Shaping a nanobody interface against Erysiphe profilin

The target was profilin, a small actin-binding protein, from the powdery mildew fungus Erysiphe. The site was a mostly helical surface where the N-terminal and C-terminal parts of the chain lay together. All structures and binding effects described here were model predictions, and experiments might show something different.

Target sequence: MSWQRALLGSGHVDLATIVGFEDQAIWASSKGFVPSADEIKEIISGLKQTNLDKLRVDGLYIAGERYVLTKSEDRTLIVRKGKEGVVIVKSKKAILIAHYNESMLATNCSFIVEGLADYLEKQGY

Starting nanobody sequence: QVQLQESGGGLVQAGGSLRLSCAASEHTFSLYNMGWFRQAPGKEREFVAAISSNGGSTYYADSVKGRFTISRDNAKRTQYLQMSSLKPEDTAVYYCAAGLFDVESESPEFVYYWGQGTQVTVSS

Structure prediction before any mutation:
């Protein structure tokens, strides 16, 4: 999928998954970075800001790994595990889930993912 | 977000040279591939040149190879297009582009930001 390749090619995202917001289906995923159906539901609840207290206590699991919520604002969640983390941004029709490793910065990852989300919305997605 | 401002356009005689600049408003310039597209009256916007975010790769349309050079200075948040041996067919509005577009594709897909454009007119 060209959207996943754009994220990975930036040099600030090492694993990416794209989920349809309405159907909750995985449109593209990196090997080993496939959220379960239950994890996708939790991500969506977090994006709707309906379970933030729970997420702050329990953490957010993505592909079986636990991350701590560090930011929830508008259409964006940022979660961390030590020096790595995941930036999650919703566009109109898609959820962009981007992992950054310890050699990458959350701020750069977030900028890249937010930029793609804006581009997709201009395209109707 | 990123705002792009072109400068350096103008009127030049055939065989002359011109240097276009494109300044980005924000410190995040280094995260994007950058490039130039141009549009002549009655024609579709076409690719001219691109440079990767780290400056390590450059790509040119066949029509400008050997005459144009793209470069970038990330510390100044600016990219440049040095145009030499200019021809009347180079006359166009030149647009700065930034985004995650594929520098080798010559396609505007995943251009996130466009500048306003700067007119280059090459007289015979």
């Amino acid at each position: 999928m060209s959207w996943q390749r754009a994220l990975l090619g930036s040099g600030h995202v090492d694993l990416a998954t794209i989920v349809g917001f309405e159907d909750q289906a995985i449109w593209a995923s990196s090997k080993g970075f496939v959220p379960s159906a239950d994890e996708i539901k939790e991500i969506i609840s977090g994006l709707k800001q309906t379970n933030l207290d729970k997420l702050r206590v329990d953490g957010l699991y993505i592909a079986g790994e636990r991350y701590v919520l560090t930011k929830s604002e508008d259409r964006t969640l940022i979660v961390r595990k030590g020096k790595e983390g995941v930036v999650i941004v919703k566009s109109k029709k898609a959820i962009l889930i981007a992992h950054y490793n310890e050699s990458m910065l959350a701020t750069n990852c977030s900028f890249i993912v937010e930029g793609l989300a804006d581009y997709l919305e201009k395209q109707g997605y | 977000q990123v705002q792009l401002q072109e400068s350096g356009g103008g009127l030049v005689q055939a065989g002359g040279s011109l240097r276009l600049s494109c300044a980005a408003s924000e410190h995040t310039f280094s995260l994007y591939n950058m490039g130039w597209f141009r549009q002549a009256p009655g024609k579709e916007r076409e690719f001219v040149a691109a440079i990767s975010s780290n400056g390590g790769s450059t790509y040119y349309a066949d029509s400008v190879k050997g005459r144009f050079t793209i470069s970038r200075d990330n510390a100044k948040r600016t990219q440049y297009l040095q145009m030499s041996s200019l021809k009347p067919e180079d006359t166009a509005v030149y647009y700065c582009a930034a985004g995650l577009f594929d520098v080798e594709s010559e396609s505007p897909e995943f251009v996130y930001y466009w500048g306003q454009g700067t007119q280059v007119t090459v007289s015979s």

Residues were numbered sequentially along each chain, without an antibody numbering scheme. In the starting nanobody, Thr28, Leu31 and Tyr32 of the CDR1 loop gathered around target Phe111. From CDR3, Leu100 met target Ala6 and Ile112, while binder Phe110 and Tyr112 both lay against target Tyr119. Every substitution was made in the binder.

1. Leu31Ile, in CDR1, left the modelled interaction about the same. Leucine had rested against target His12, Asn108 and Phe111, and isoleucine kept these partners while adding target Ile112. Nearby, binder His27 replaced Thr28 against target Phe111, and binder Tyr32 reached target Ile112. The differently branched side chain seemed to rearrange the contacts without a net benefit, so Leu31 stayed.

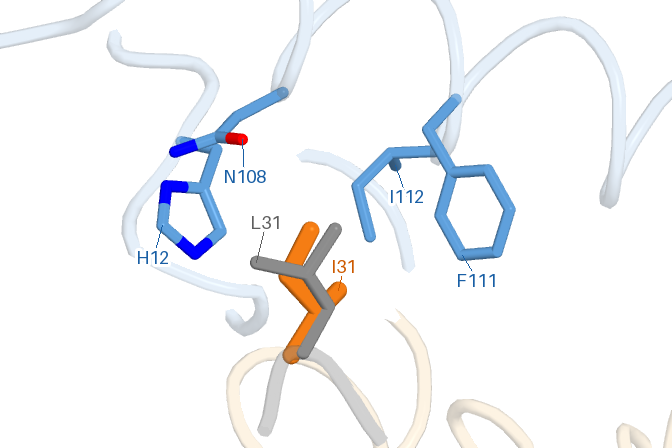
Leu31Ile is shown with the old side chain in gray, the new one in orange, and target His12, Asn108, Phe111 and Ile112 in blue. Dashes in these pictures mark polar contacts in a single prediction; only those that persist from model to model count as bonds in the text.

2. With Leu31Gln, the modelled interaction became weaker. The candidate could not be placed confidently on the target, so its new contacts were unknown. Glutamine is close to leucine in size but ends in a polar amide, which probably made a poorer partner for the ring of target Phe111.

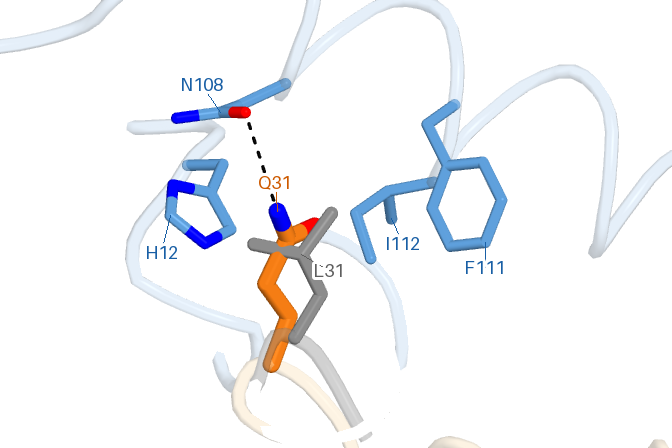
Leu31Gln is shown beside target His12, Asn108, Phe111 and Ile112.

3. Glu109Pro, in CDR3, weakened the modelled interaction. Glutamate had only grazed target Ser2 and Tyr119, yet the proline candidate had no reliable binding orientation. Proline removes the charge and restricts the backbone, so it may have disturbed the loop next to binder Phe110. Glu109 was retained.

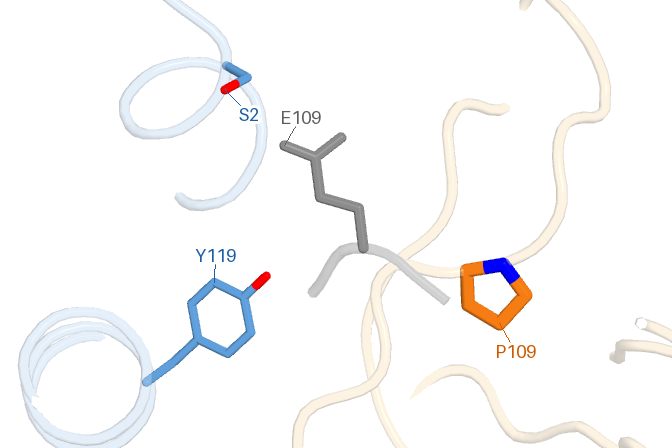
Glu109Pro is overlaid on the earlier design's pose, near target Ser2 and Tyr119.

4. Phe110Leu, in CDR3, made the modelled interaction stronger. Phenylalanine had touched target Ser2, Trp3, Ala6, Leu116 and Tyr119. Leucine touched only Ser2 and Tyr119 of that group, and preserved the backbone hydrogen bond to target Tyr119. The reduced contact did not itself explain the gain, although a smaller hydrophobic side chain may have let the loop settle more comfortably. This candidate became the best design so far.

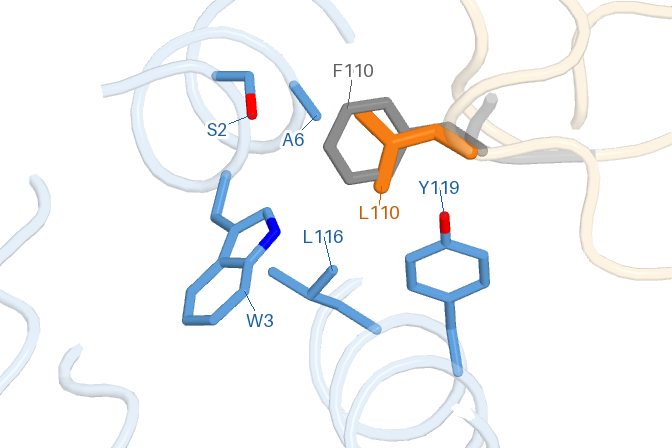
Phe110Leu is shown with target Ser2, Trp3, Ala6, Leu116 and Tyr119.

5. The CDR1 substitution Tyr32Leu made little difference to the modelled interaction. Both side chains leaned against target Phe111, which suggested that a nonpolar contact was enough here and that neither the aromatic ring nor its hydroxyl was essential. Tyr32 was kept.

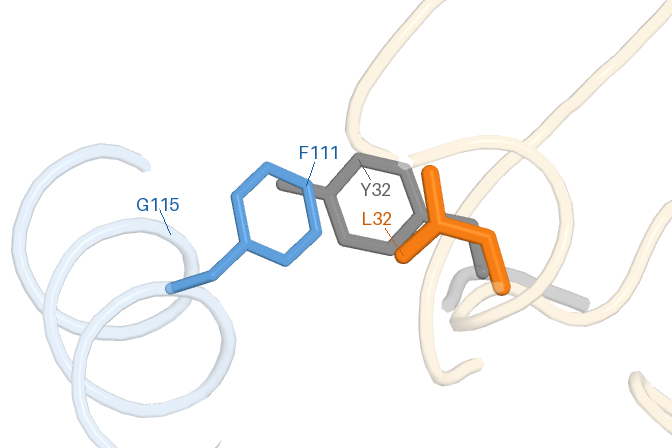
Tyr32Leu is shown near target Phe111 and Gly115.

6. Glu104Leu, in CDR3, gave a weaker modelled interaction and was set aside. Neither residue made a steady contact with the target, so the contacts offered no explanation. An indirect effect on loop shape or overall charge was possible.

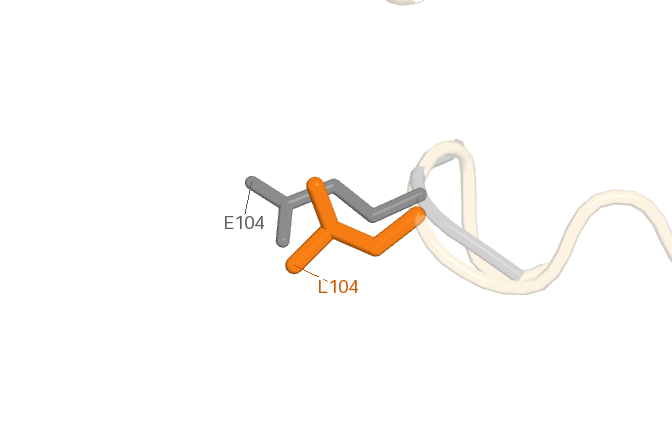
Glu104Leu is shown with no target residue close enough to be drawn.

7. After Leu100Met, in CDR3, the modelled interaction was essentially unchanged. Leucine had bridged target Ala6 and Ile112, whereas methionine lay against target Ser10 and Ile112. The flexible, nonpolar chain apparently filled a similar role while trading one small neighbour for another. The best design so far kept Leu100.

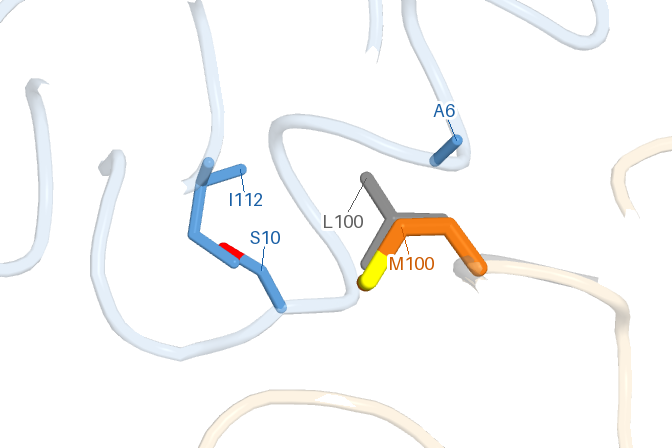
Leu100Met is shown with target Ala6, Ser10 and Ile112.

8. Tyr112Asn, in CDR3, made the modelled interaction much weaker. In the best design so far, this tyrosine lay across target Gly115, Leu116 and Tyr119, but with asparagine no dependable complex emerged. Glycine has no side chain and leaves a shallow patch on a helix, which a short polar residue probably covered poorly.

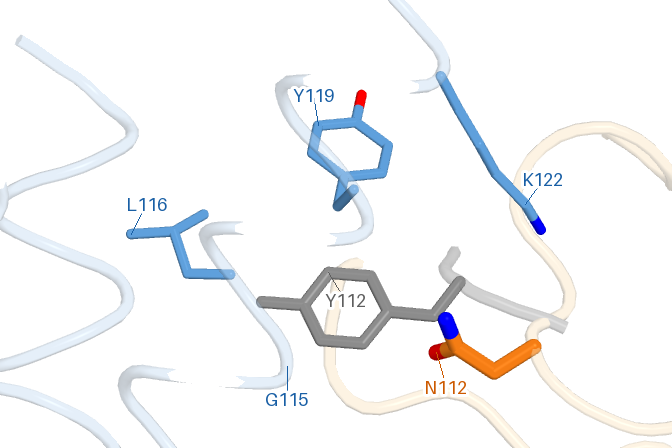
Tyr112Asn is shown beside target Gly115, Leu116, Tyr119 and Lys122.

9. Tyr112Ala greatly weakened the modelled interaction, and the binder's placement became uncertain. Alanine is nonpolar, but its methyl group was probably too small to span target Gly115, Leu116 and Tyr119 as the ring had done. Avoiding polarity was apparently not enough at this position.

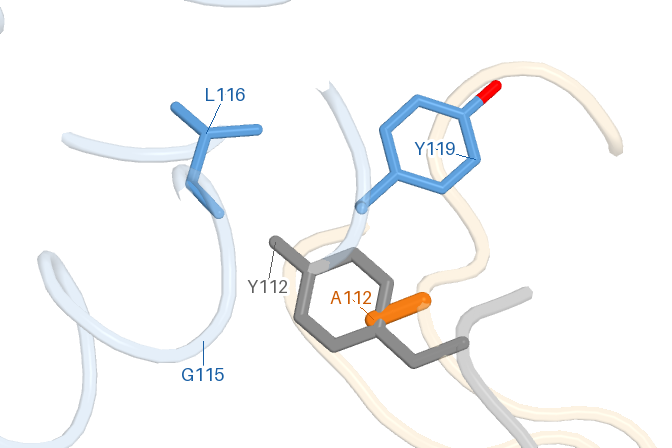
Tyr112Ala is shown with target Gly115, Leu116 and Tyr119.

10. With Leu100Arg, the modelled interaction became far weaker. Leucine had fitted against target Ala6 and Ile112, while the arginine candidate had no well-defined arrangement on the target. Since methionine had been tolerated, the likely difficulty was bringing a larger, charged group into a nonpolar patch, where little would compensate for its loss of water.

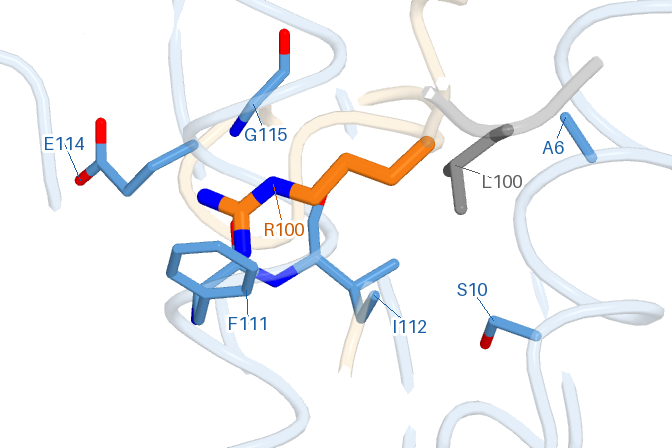
Leu100Arg is overlaid on the earlier design's pose, among target Ala6, Ser10, Phe111, Ile112, Glu114 and Gly115.

11. Leu110Pro left the modelled interaction much weaker. Leucine had contacted target Ser2 and Tyr119 and made a backbone hydrogen bond to the latter, whereas proline's contacts could not be established. Proline lacks an amide hydrogen and limits backbone rotation, and either feature could have upset that bond or the surrounding loop. Leu110 remained.

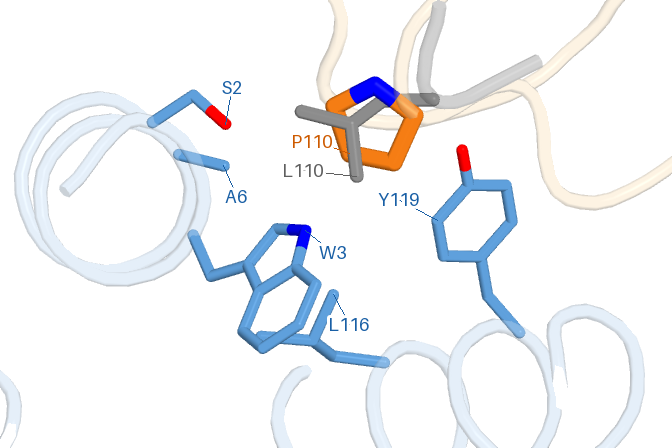
Leu110Pro is shown near target Ser2, Trp3, Ala6, Leu116 and Tyr119.

12. In CDR1, Leu31Glu sharply weakened the modelled interaction. No trustworthy arrangement replaced the one in which leucine met target His12, Asn108 and Phe111. Isoleucine had been neutral, glutamine harmful and glutamate more harmful still. That order was consistent with the rising cost of burying first a polar group and then a charge.

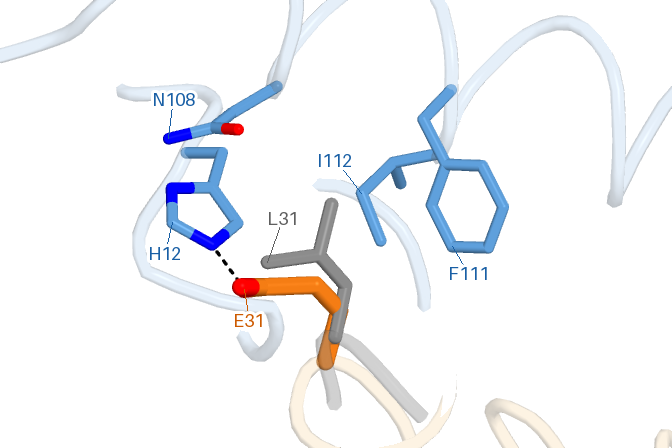
Leu31Glu is shown with target His12, Asn108, Phe111 and Ile112.

13. Val111Tyr, in CDR3, produced a far weaker modelled interaction. Valine had only brushed target Tyr119, and the tyrosine candidate could not be positioned reliably, so direct contacts explained little. Because the residue sat between binder Leu110 and Tyr112, a bulky ring may have displaced those neighbours from the target.

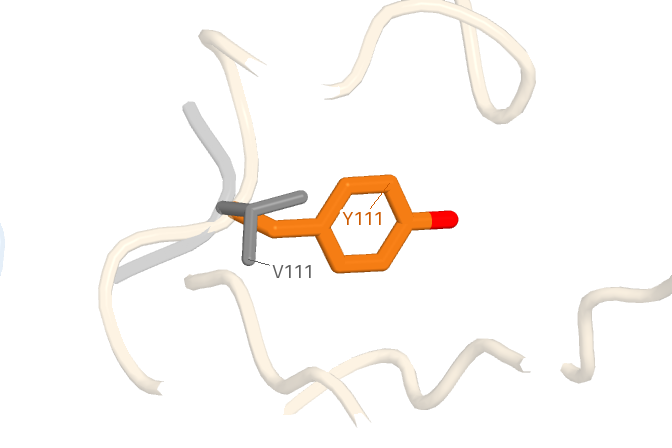
Val111Tyr is overlaid on the earlier design's pose, with no target residue near enough to be drawn.

14. Val111Phe also made the modelled interaction much weaker. In place of valine's marginal contact with target Tyr119, it left the whole binding geometry in doubt. Phenylalanine lacks tyrosine's hydroxyl, so the shared outcome pointed to aromatic bulk, or the loss of valine's branching near the backbone, as the likely cause. Binder Val111 was kept.

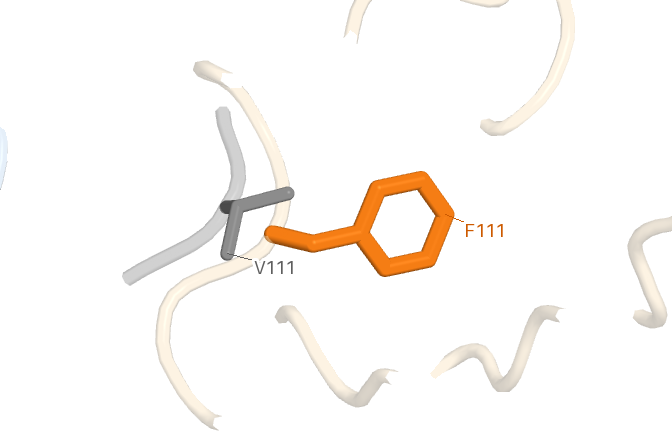
Val111Phe is shown with no target residue close enough to appear.

15. Tyr112Arg weakened the modelled interaction severely. Tyrosine had covered target Gly115, Leu116 and Tyr119, but no convincing complex was found with arginine. Its length evidently did not make up for the ring, perhaps because a flexible chain with a positive tip suited this uncharged patch poorly.

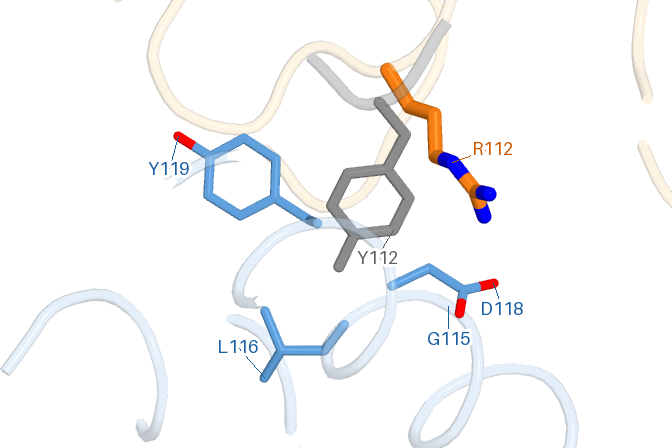
Tyr112Arg is shown beside target Gly115, Leu116, Asp118 and Tyr119.

16. With Tyr112Glu, the modelled interaction was far weaker, and the binder's orientation was unresolved. A negative side chain thus replaced the ring over target Gly115, Leu116 and Tyr119 no more successfully than a positive one. This suggested that the patch disfavored charge of either sign.

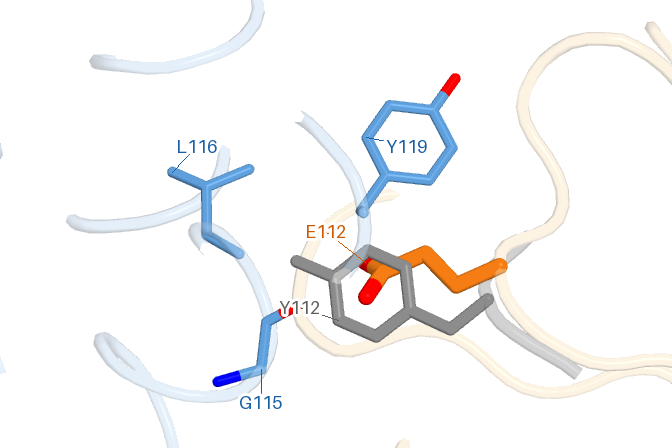
Tyr112Glu is overlaid on the earlier design's pose, near target Gly115, Leu116 and Tyr119.

17. Tyr112Leu made the modelled interaction much stronger. Leucine kept tyrosine's contacts with target Gly115 and Tyr119 but gave up target Leu116. Elsewhere, binder Tyr32 gained target Ile112 and binder Leu110 gained target Ala6, while binder Glu109 lost a hydrogen bond to target Ser2. Leucine plausibly supplied the nonpolar bulk that alanine lacked, without the polarity of asparagine, arginine or glutamate. Being smaller than tyrosine, it may also have let both loops sit closer. The substitution was carried forward.

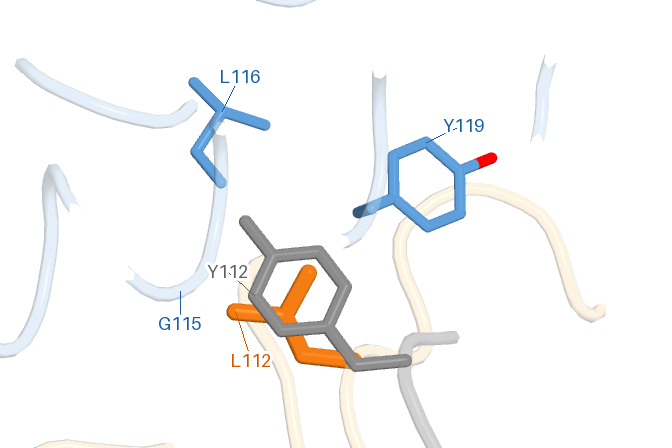
Tyr112Leu is shown with target Gly115, Leu116 and Tyr119.

The best design overall combined Phe110Leu and Tyr112Leu. Its modelled interaction was much stronger than that of the starting nanobody, and its interface was predicted with confidence.

Final nanobody sequence: QVQLQESGGGLVQAGGSLRLSCAASEHTFSLYNMGWFRQAPGKEREFVAAISSNGGSTYYADSVKGRFTISRDNAKRTQYLQMSSLKPEDTAVYYCAAGLFDVESESPELVLYWGQGTQVTVSS

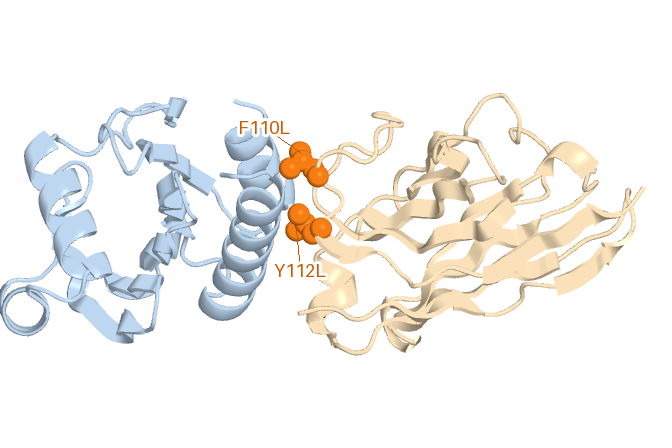
The whole final complex is shown with the target in pale blue, the binder in pale orange, and the side chains that differ from the start as orange spheres.

Against this profilin surface, the predictions favored medium-sized hydrophobic side chains at binder positions 31, 100, 110 and 112. In the final CDR1, Leu31 lay against target His12, Asn108, Phe111 and Ile112, supported by binder Thr28 on target Phe111 and binder Tyr32 on target Ile112. In CDR3, Leu100 covered target Ala6, Ile112 and Leu116. Binder Leu110 met target Ala6 and Tyr119 and kept its backbone hydrogen bond to that tyrosine, while binder Leu112 covered target Gly115 and Tyr119. Binder Asp102 added a salt bridge to target Arg5, although no candidate tested its contribution.

Leucine was preferred to the original aromatic residues at binder positions 110 and 112, even though it touched less of the target in each case. Isoleucine at 31, leucine at 32 and methionine at 100 were tolerated without a predicted gain. The predictions argued against polar or acidic residues at 31, arginine at 100, and very small, strongly polar or charged residues at 112. They also favored preserving the rest of CDR3: keeping Glu104, avoiding proline at 109 and 110, and leaving a compact valine at 111 instead of an aromatic ring.